Side-chain changes in a minibinder against a Holdemanella DUF2513 protein

The target was a DUF2513 domain-containing protein from Holdemanella, possibly a single domain of it. The starting binder had 63 residues and two helices. All structures and outcomes here were computed, and none was measured in a laboratory.

Target sequence: MKLNQDLVRLLLSAVEASPEPVNLASLDFEGFTRLEIDSHCEELFDRGFIKGEVNKYIGSTDYIAFCLTPEGSAFLESLTTKKLRFLKKLINPILHFVRDVLVQHFANKF

Starting binder sequence: MTKEEAIKSMHMALKIYNEEIEDNRRAYAATSSKYDRAYYARQYNKFESERDGLMGALRFVQS

Computed backbone of the complex, before any changes:
């Protein structure tokens, strides 16, 4: 399946941030359906990113995450780096635009 | 770039900053390592300062 990088980052970050085991089935993130969250949890466990237990019951599944595996931590870090690289691409044109507005503002005063 | 494009880009950047701030704040609260906690605190403060600066720039451009 194709993974949504924002949702993956939210899920892995939630595991990393929690001092105790977290049931990912109980997490809700604005903009994502329960089906999307659950299917991502299944895939993240299948890829070996999360150390924990998948407990399947009639009508429900629990995703108990103890911690990230080394592979999961590395993947989360790679997503963070990519996101920051994109942020830097956004910031540079913004700074140029703001500088130009400031320059024009002072030029109009003199 | 147009003013409209710049404002859109500023909002996209603000979203990313807010996500980074929250992620590092949660990581700070969750880690037991004193060294990792110091790292996440530096990251949180850095992103918060940058986010605040961008918010000021956005207000200036829209004023």
């Amino acid at each position: 399946m194709k993974l949504n990088q924002d949702l993956v980052r939210l899920l892995l970050s939630a595991v990393e941030a929690s001092p105790e085991p977290v049931n990912l089935a109980s997490l809700d993130f604005e903009g994502f359906t329960r089906l999307e969250i659950d299917s991502h949890c299944e895939e993240l466990f299948d890829r070996g990113f999360i150390k924990g237990e998948v407990n399947k019951y009639i009508g429900s599944t629990d995703y108990i995450a103890f911690c990230l595996t080394p592979e999961g931590s590395a993947f989360l870090e790679s997503l963070t780096t990519k996101k920051l690289r994109f942020l830097k691409k956004l910031i540079n044109p913004i700074l140029h635009f703001v500088r130009d507005v400031l320059v024009q503002h002072f030029a109009n005063k003199f | 770039m147009t003013k409209e494009e710049a404002i859109k880009s500023m909002h996209m950047a603000l979203k990313i900053y807010n996500e980074e701030i929250e992620d590092n704040r949660r990581a700070y609260a969750a880690t037991s390592s004193k060294y990792d906690r110091a790292y996440y605190a530096r990251q949180y403060n850095k992103f918060e300062s940058e986010r605040d600066g961008l918010m000021g720039a956005l207000r200036f451009v829209q004023s």

The starting site included a helical, largely hydrophobic stretch of the target from Lys83 to Leu102, along with the charged Asp6 and Arg9. Below, every change is in the binder, and the target's residues are identified as such.

The first trial combined p.Ser9Gln + p.Met10Ala + p.Ile16Asn in helix 1. Ser9 and Met10 had touched target Ile94, and Ile16 had met target Lys83, Phe86 and Leu87. Predicted binding was weaker than in the starting design, and the variant could not be placed reliably. Lost hydrophobic contact may have contributed, but no change was isolated.

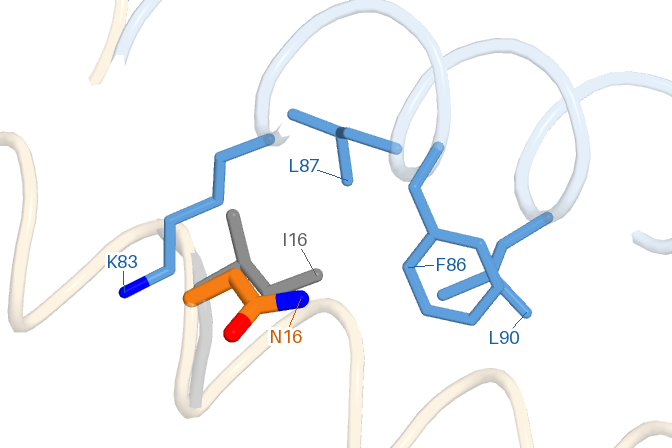
The p.Ile16Asn change, overlaid on the earlier pose near target Lys83, Phe86, Leu87 and Leu90, with the old side chain gray, the new one orange and target residues blue. The close-ups each come from a single predicted structure, whose polar contacts are dashed; a bond that most other predictions lack is treated as absent in the text.

Trial 2 applied p.Ser9Arg alone, beside target Ile94. The variant was expected to fall short of the starting design in binding. Its position on the target was uncertain, leaving no contacts to explain the loss.

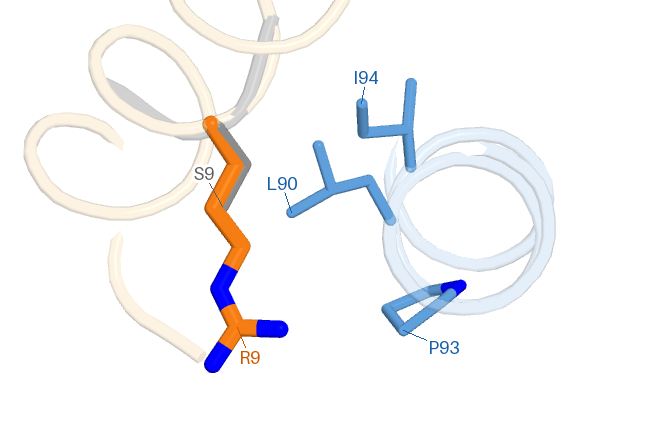
The p.Ser9Arg change, overlaid on the earlier pose near target Leu90, Pro93 and Ile94.

Trial 3 combined p.Lys3Ile + p.Tyr17Phe + p.Glu20Arg in helix 1. Lys3 had touched target Phe97, Tyr17 had touched target Leu87, and Glu20 had formed a salt bridge with target Arg9. The set was predicted to hinder binding and gave no dependable pose. Charge reversal beside target Arg9 was one possible cause.

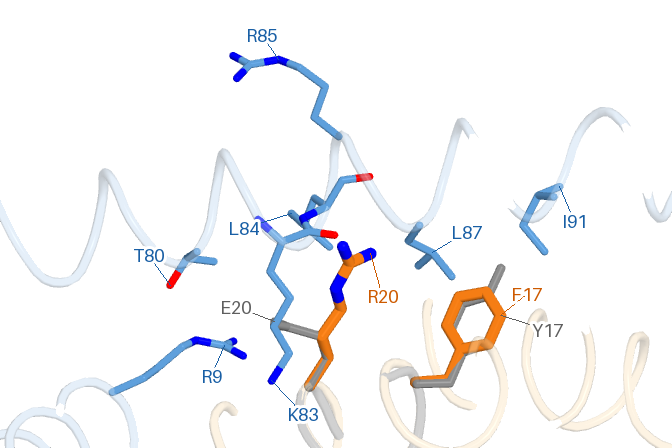
The p.Glu20Arg and p.Tyr17Phe changes, overlaid on the earlier pose near target Arg9, Lys83, Leu84 and Leu87.

In trial 4, p.Phe47Met replaced a helix 2 ring that rested against target Leu84. The modelled grip was about as firm as before, and the starting design was retained. Methionine made no consistent target contact, suggesting that the original contact contributed little.

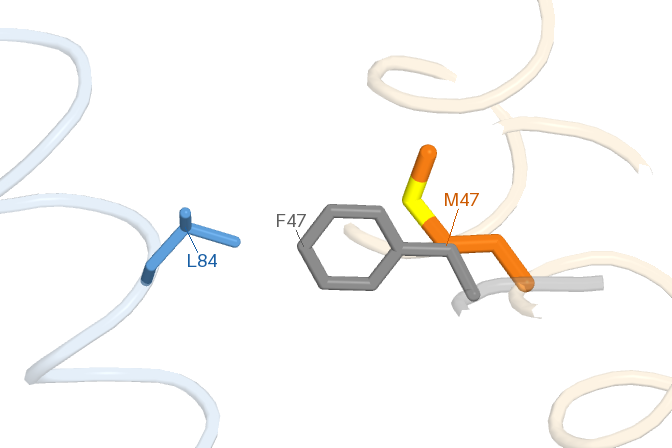
The p.Phe47Met change beside target Leu84.

Trial 5 combined p.Ala27Val + p.Tyr40Phe + p.Phe47Trp. Ala27 in helix 1 and Tyr40 in helix 2 had only grazed target Ala17 and Glu16, respectively, while Phe47 lay against target Leu84. Predicted binding was stronger, and this became the best design so far. Val27 met target Leu10, Ser13 and Ala14, Phe40 met target Ala17, and Trp47 spanned target Leu84 and Leu87. Broader nonpolar contact probably helped, although no single change could be credited.

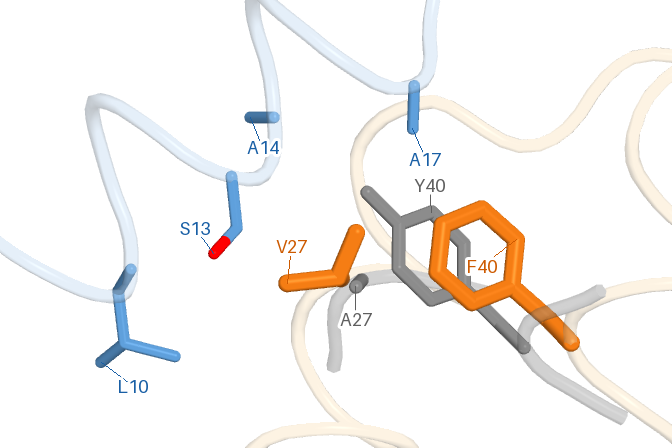
The p.Ala27Val and p.Tyr40Phe changes near target Leu10, Ser13, Ala14 and Ala17, with the old binder overlaid on the new pose.

Trial 6 introduced p.Ser9Pro + p.Glu20Arg + p.Arg26Tyr in helix 1. Ser9 had touched target Ile94, and Glu20 had paired with target Arg9 and Lys83. Arg26 had contacted target Leu10 and Phe29 and hydrogen-bonded to the backbone of target Glu30. Binding was expected to fall far short of the best design so far, and no reliable pose emerged. Helix disruption by proline, charge repulsion and a lost hydrogen bond were all plausible causes.

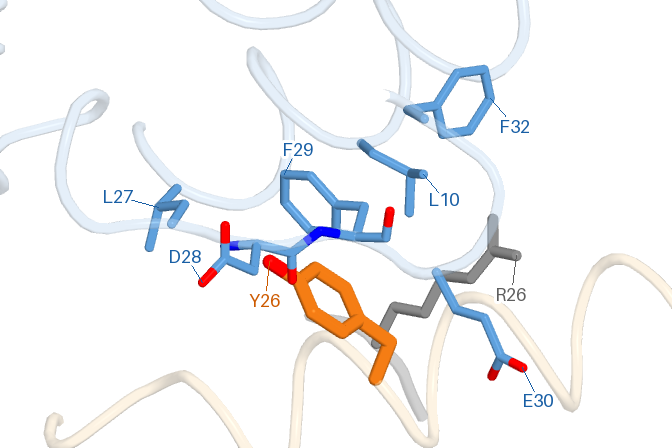
The p.Arg26Tyr change, overlaid on the earlier pose near target Leu10, Phe29 and Glu30.

In trial 7, p.Glu20Lys alone replaced the acid that bridged target Arg9 and Lys83. It was predicted to hinder binding severely, and the binder's placement became uncertain. A positive charge between these basic residues was probably repelled, consistent with both variants carrying Arg20.

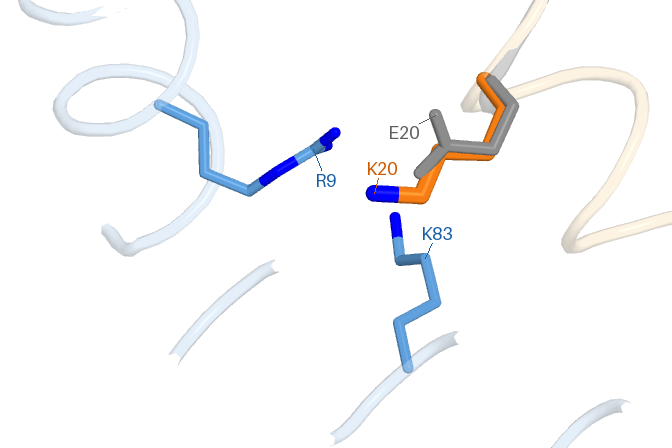
The p.Glu20Lys change, overlaid on the earlier pose near target Arg9 and Lys83.

Trial 8 tested p.Phe60Gln late in helix 2, where the ring had contacted target Val101, Leu102 and His105. The predicted grip was less firm than that of the best design so far, with no trustworthy pose. Polar glutamine was probably a poor cover for this mostly hydrophobic patch.

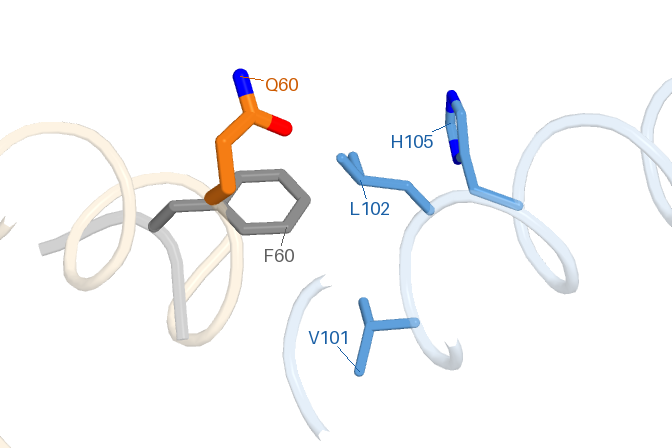
The p.Phe60Gln change near target Val101, Leu102 and His105.

Trial 9 placed p.Ser33Tyr in the loop between the helices, where serine had brushed target Pro19. Predicted binding was about as strong as before, and the change was not kept. Tyrosine found no lasting partner, and binder Tyr17 lost contact with target Ile91. The loop position appeared peripheral.

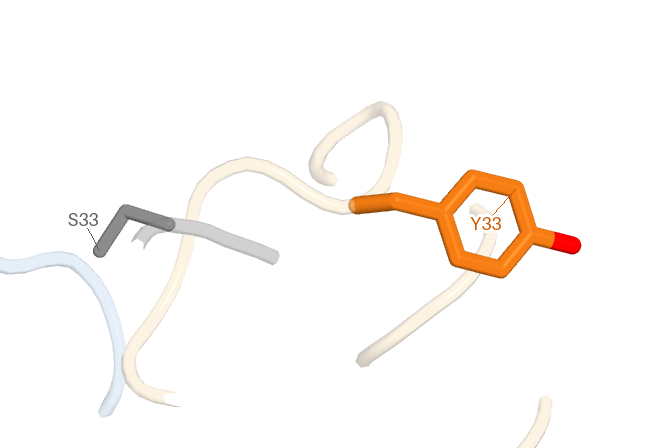
The p.Ser33Tyr change, with the old binder overlaid on the new pose and no target residue close enough to draw.

In trial 10, p.Asp36Gln replaced a helix 2 acid lying against target Ala17. The variant was expected to bind better than the best design so far, and it took that place. Gln36 hydrogen-bonded to the backbone of target Ala14 and touched target Ser18, while target Ser13 exchanged binder Val27 for Phe40. The longer, neutral amide could donate a hydrogen bond, which aspartate could not, and this likely explained the gain.

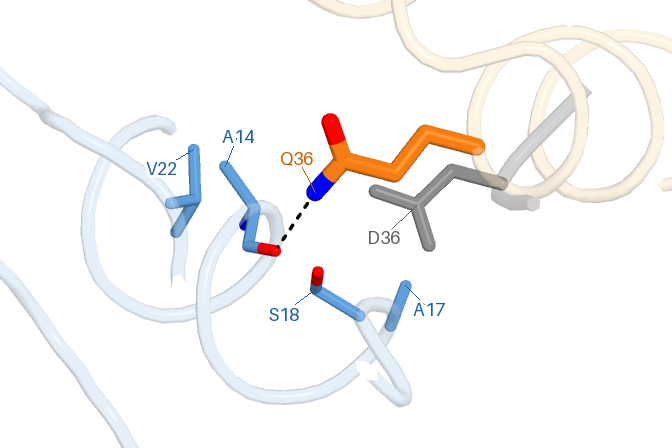
The p.Asp36Gln change near target Ala14, Ala17, Ser18 and Val22, with the old binder overlaid on the new pose.

Trial 11 repeated p.Ser9Arg, with serine still beside target Ile94. This time it was predicted to be roughly neutral for binding, and it was not adopted. Arg9 of the binder lay along target Leu90 and Ile94. The intervening changes may have steadied the interface enough to tolerate a residue that had been unfavorable in the starting design.

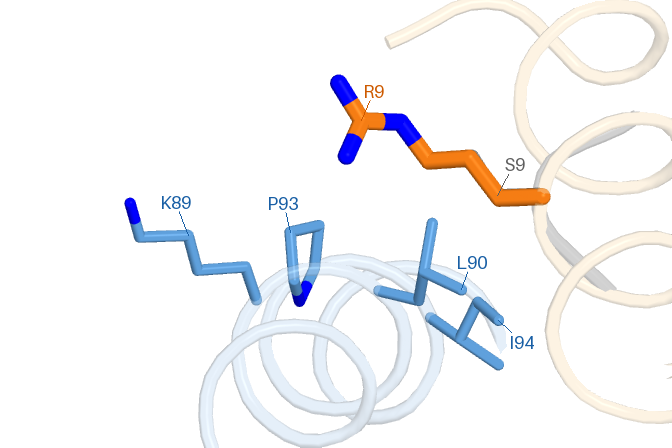
The p.Ser9Arg change near target Lys89, Leu90, Pro93 and Ile94.

Trial 12 tested p.Ala57Leu in helix 2, where alanine had made only marginal contact with target Val98. The modelled grip was firmer, and the change was carried forward. Leucine only skimmed target Leu95 and Val98. Its added bulk may have suited this nonpolar surface, but such light contacts did not fully explain the gain.

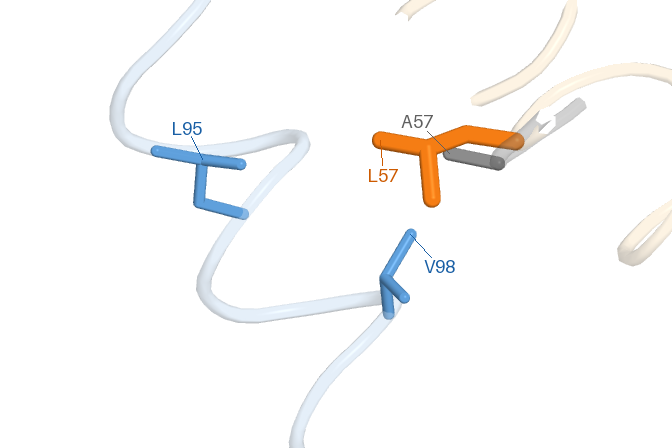
The p.Ala57Leu change near target Leu95 and Val98.

In trial 13, p.Met12Trp replaced a helix 1 residue resting against target Phe86 and Leu90. Predicted binding was weaker than in the best design so far. Tryptophan touched only target Leu90, and binder Asp23 moved away from the like charge of target Asp6. The rigid ring may have fitted less well than flexible methionine.

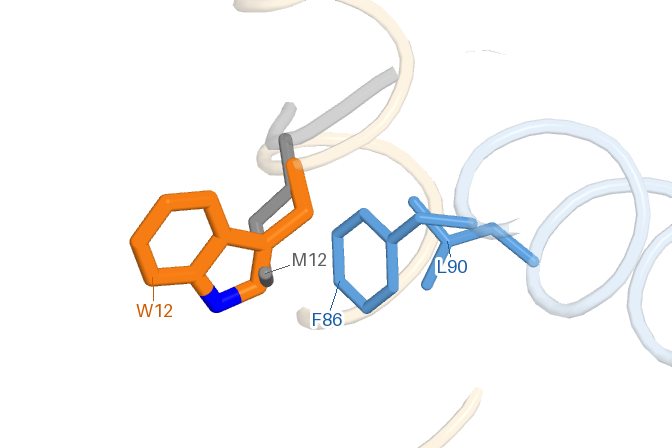
The p.Met12Trp change near target Phe86 and Leu90.

Trial 14 tested p.Glu19Lys in helix 1, where glutamate had formed a salt bridge with target Lys83. The variant was expected to far surpass the best design so far in binding, and it was kept. Lys19 paired with target Asp6, which Glu19 had approached in the starting design, so the better charge match probably drove the gain. Binder Arg26 and Tyr35 gained contacts with target Glu30 and Glu20, respectively. These gains came even though binder Glu20 neared target Asp6, binder Asp23 lost its bridge to target Arg9, and binder Met12 and Ile16 separated from target Phe86 and Lys83.

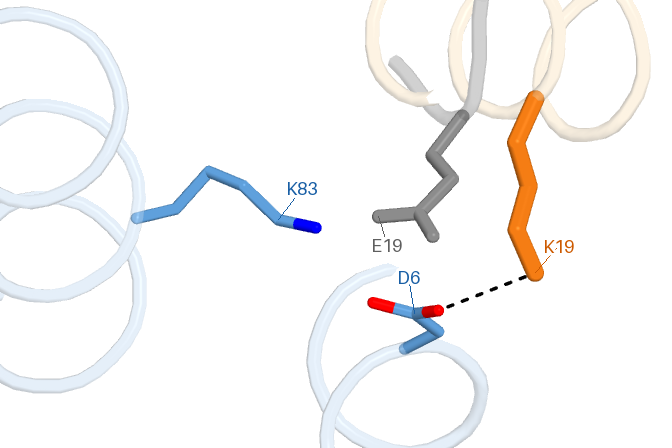
The p.Glu19Lys change near target Asp6 and Lys83.

Trial 15 introduced p.Met10Phe in helix 1, next to target Ile94. It was predicted to leave binding about the same and was not retained. Phenylalanine touched the same partner, suggesting that either hydrophobic residue sufficed.

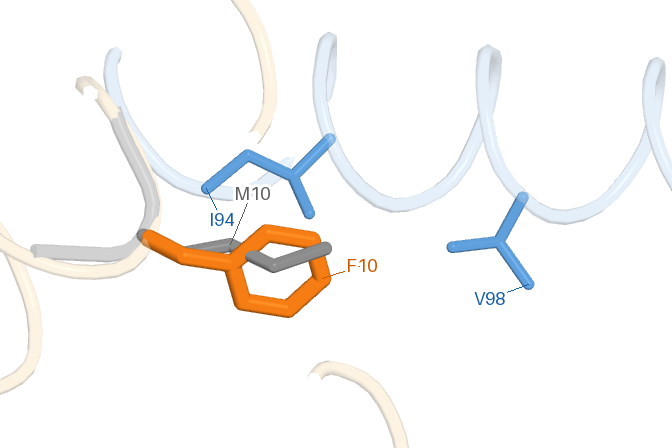
The p.Met10Phe change near target Ile94 and Val98.

In trial 16, p.Lys3Leu altered an early helix 1 residue lying against target Phe97. The predicted grip was about as firm as before, so lysine stayed. Leucine kept the contact, although binder Val61 lost its own with that ring. Lysine's aliphatic stem had probably served much the same purpose.

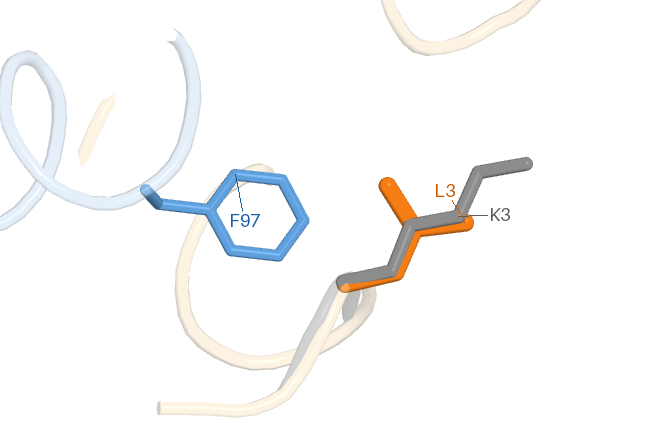
The p.Lys3Leu change beside target Phe97.

Trial 17 tested p.Val27Trp, where valine now sat against target Leu10 and Phe29. Predicted binding was far weaker than in the best design so far. Trp27 met target Asp6, Arg9 and Leu10, and target Asp6 exchanged its bridge with binder Lys19 for one with Arg26. Binder Ala30 and Thr31 gained contacts with target Glu30 and Phe29, respectively. The bulky ring apparently shifted the interface, at a cost that the new contacts did not repay.

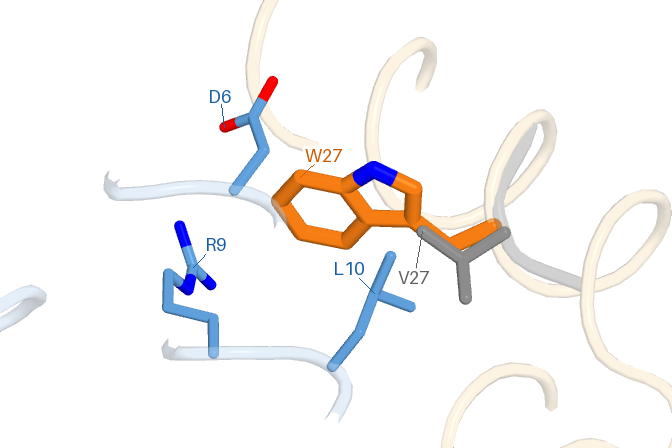
The p.Val27Trp change near target Asp6, Arg9 and Leu10, with the old binder overlaid on the new pose.

In trial 18, p.Arg26Lys replaced the residue that touched target Glu30 and hydrogen-bonded to its backbone. The variant was expected to bind less well than the best design so far. Lysine preserved both interactions, so the contacts did not explain the loss.

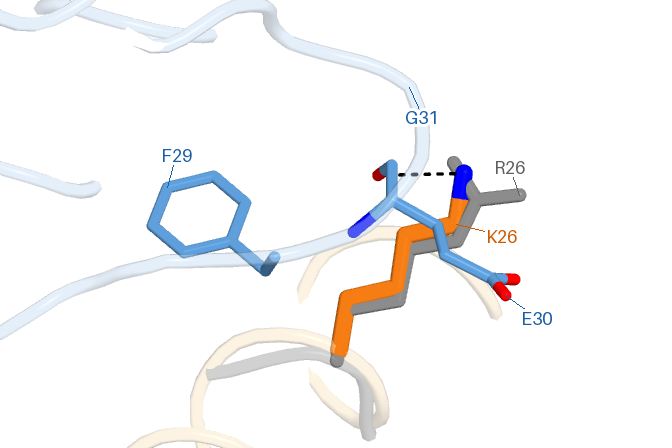
The p.Arg26Lys change near target Phe29, Glu30 and Gly31.

The best design overall came from trial 14 and carried p.Glu19Lys + p.Ala27Val + p.Asp36Gln + p.Tyr40Phe + p.Phe47Trp + p.Ala57Leu. It was predicted to bind far better than the starting design, and its interface was modelled with confidence.

Final binder sequence: MTKEEAIKSMHMALKIYNKEIEDNRRVYAATSSKYQRAYFARQYNKWESERDGLMGLLRFVQS

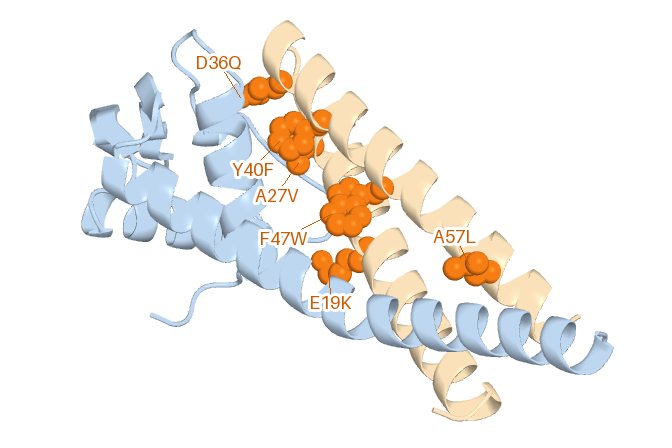
The final complex, with the target pale blue, the binder pale orange and side chains differing from the start shown as orange spheres.

The predictions favored hydrophobic coverage of the target from Phe86 to Leu102, supplied by binder residues including Met10, Met12, Ile16, Trp47 and Phe60. Leucine was preferred to alanine at binder position 57, despite little direct contact. Around target Leu10, Ser13, Ala14 and Phe29, binder Val27 and Phe40 were favored, though only as a set with Trp47.

Among polar contacts, the predictions favored lysine at binder position 19 for target Asp6, and glutamate at 20 for target Arg9 and Lys83. They also favored arginine at 26 and glutamine at 36, reaching the backbone of target Glu30 and Ala14, respectively. They argued against a positive charge at binder position 20, tryptophan at 12 or 27, lysine at 26 and polar glutamine at 60.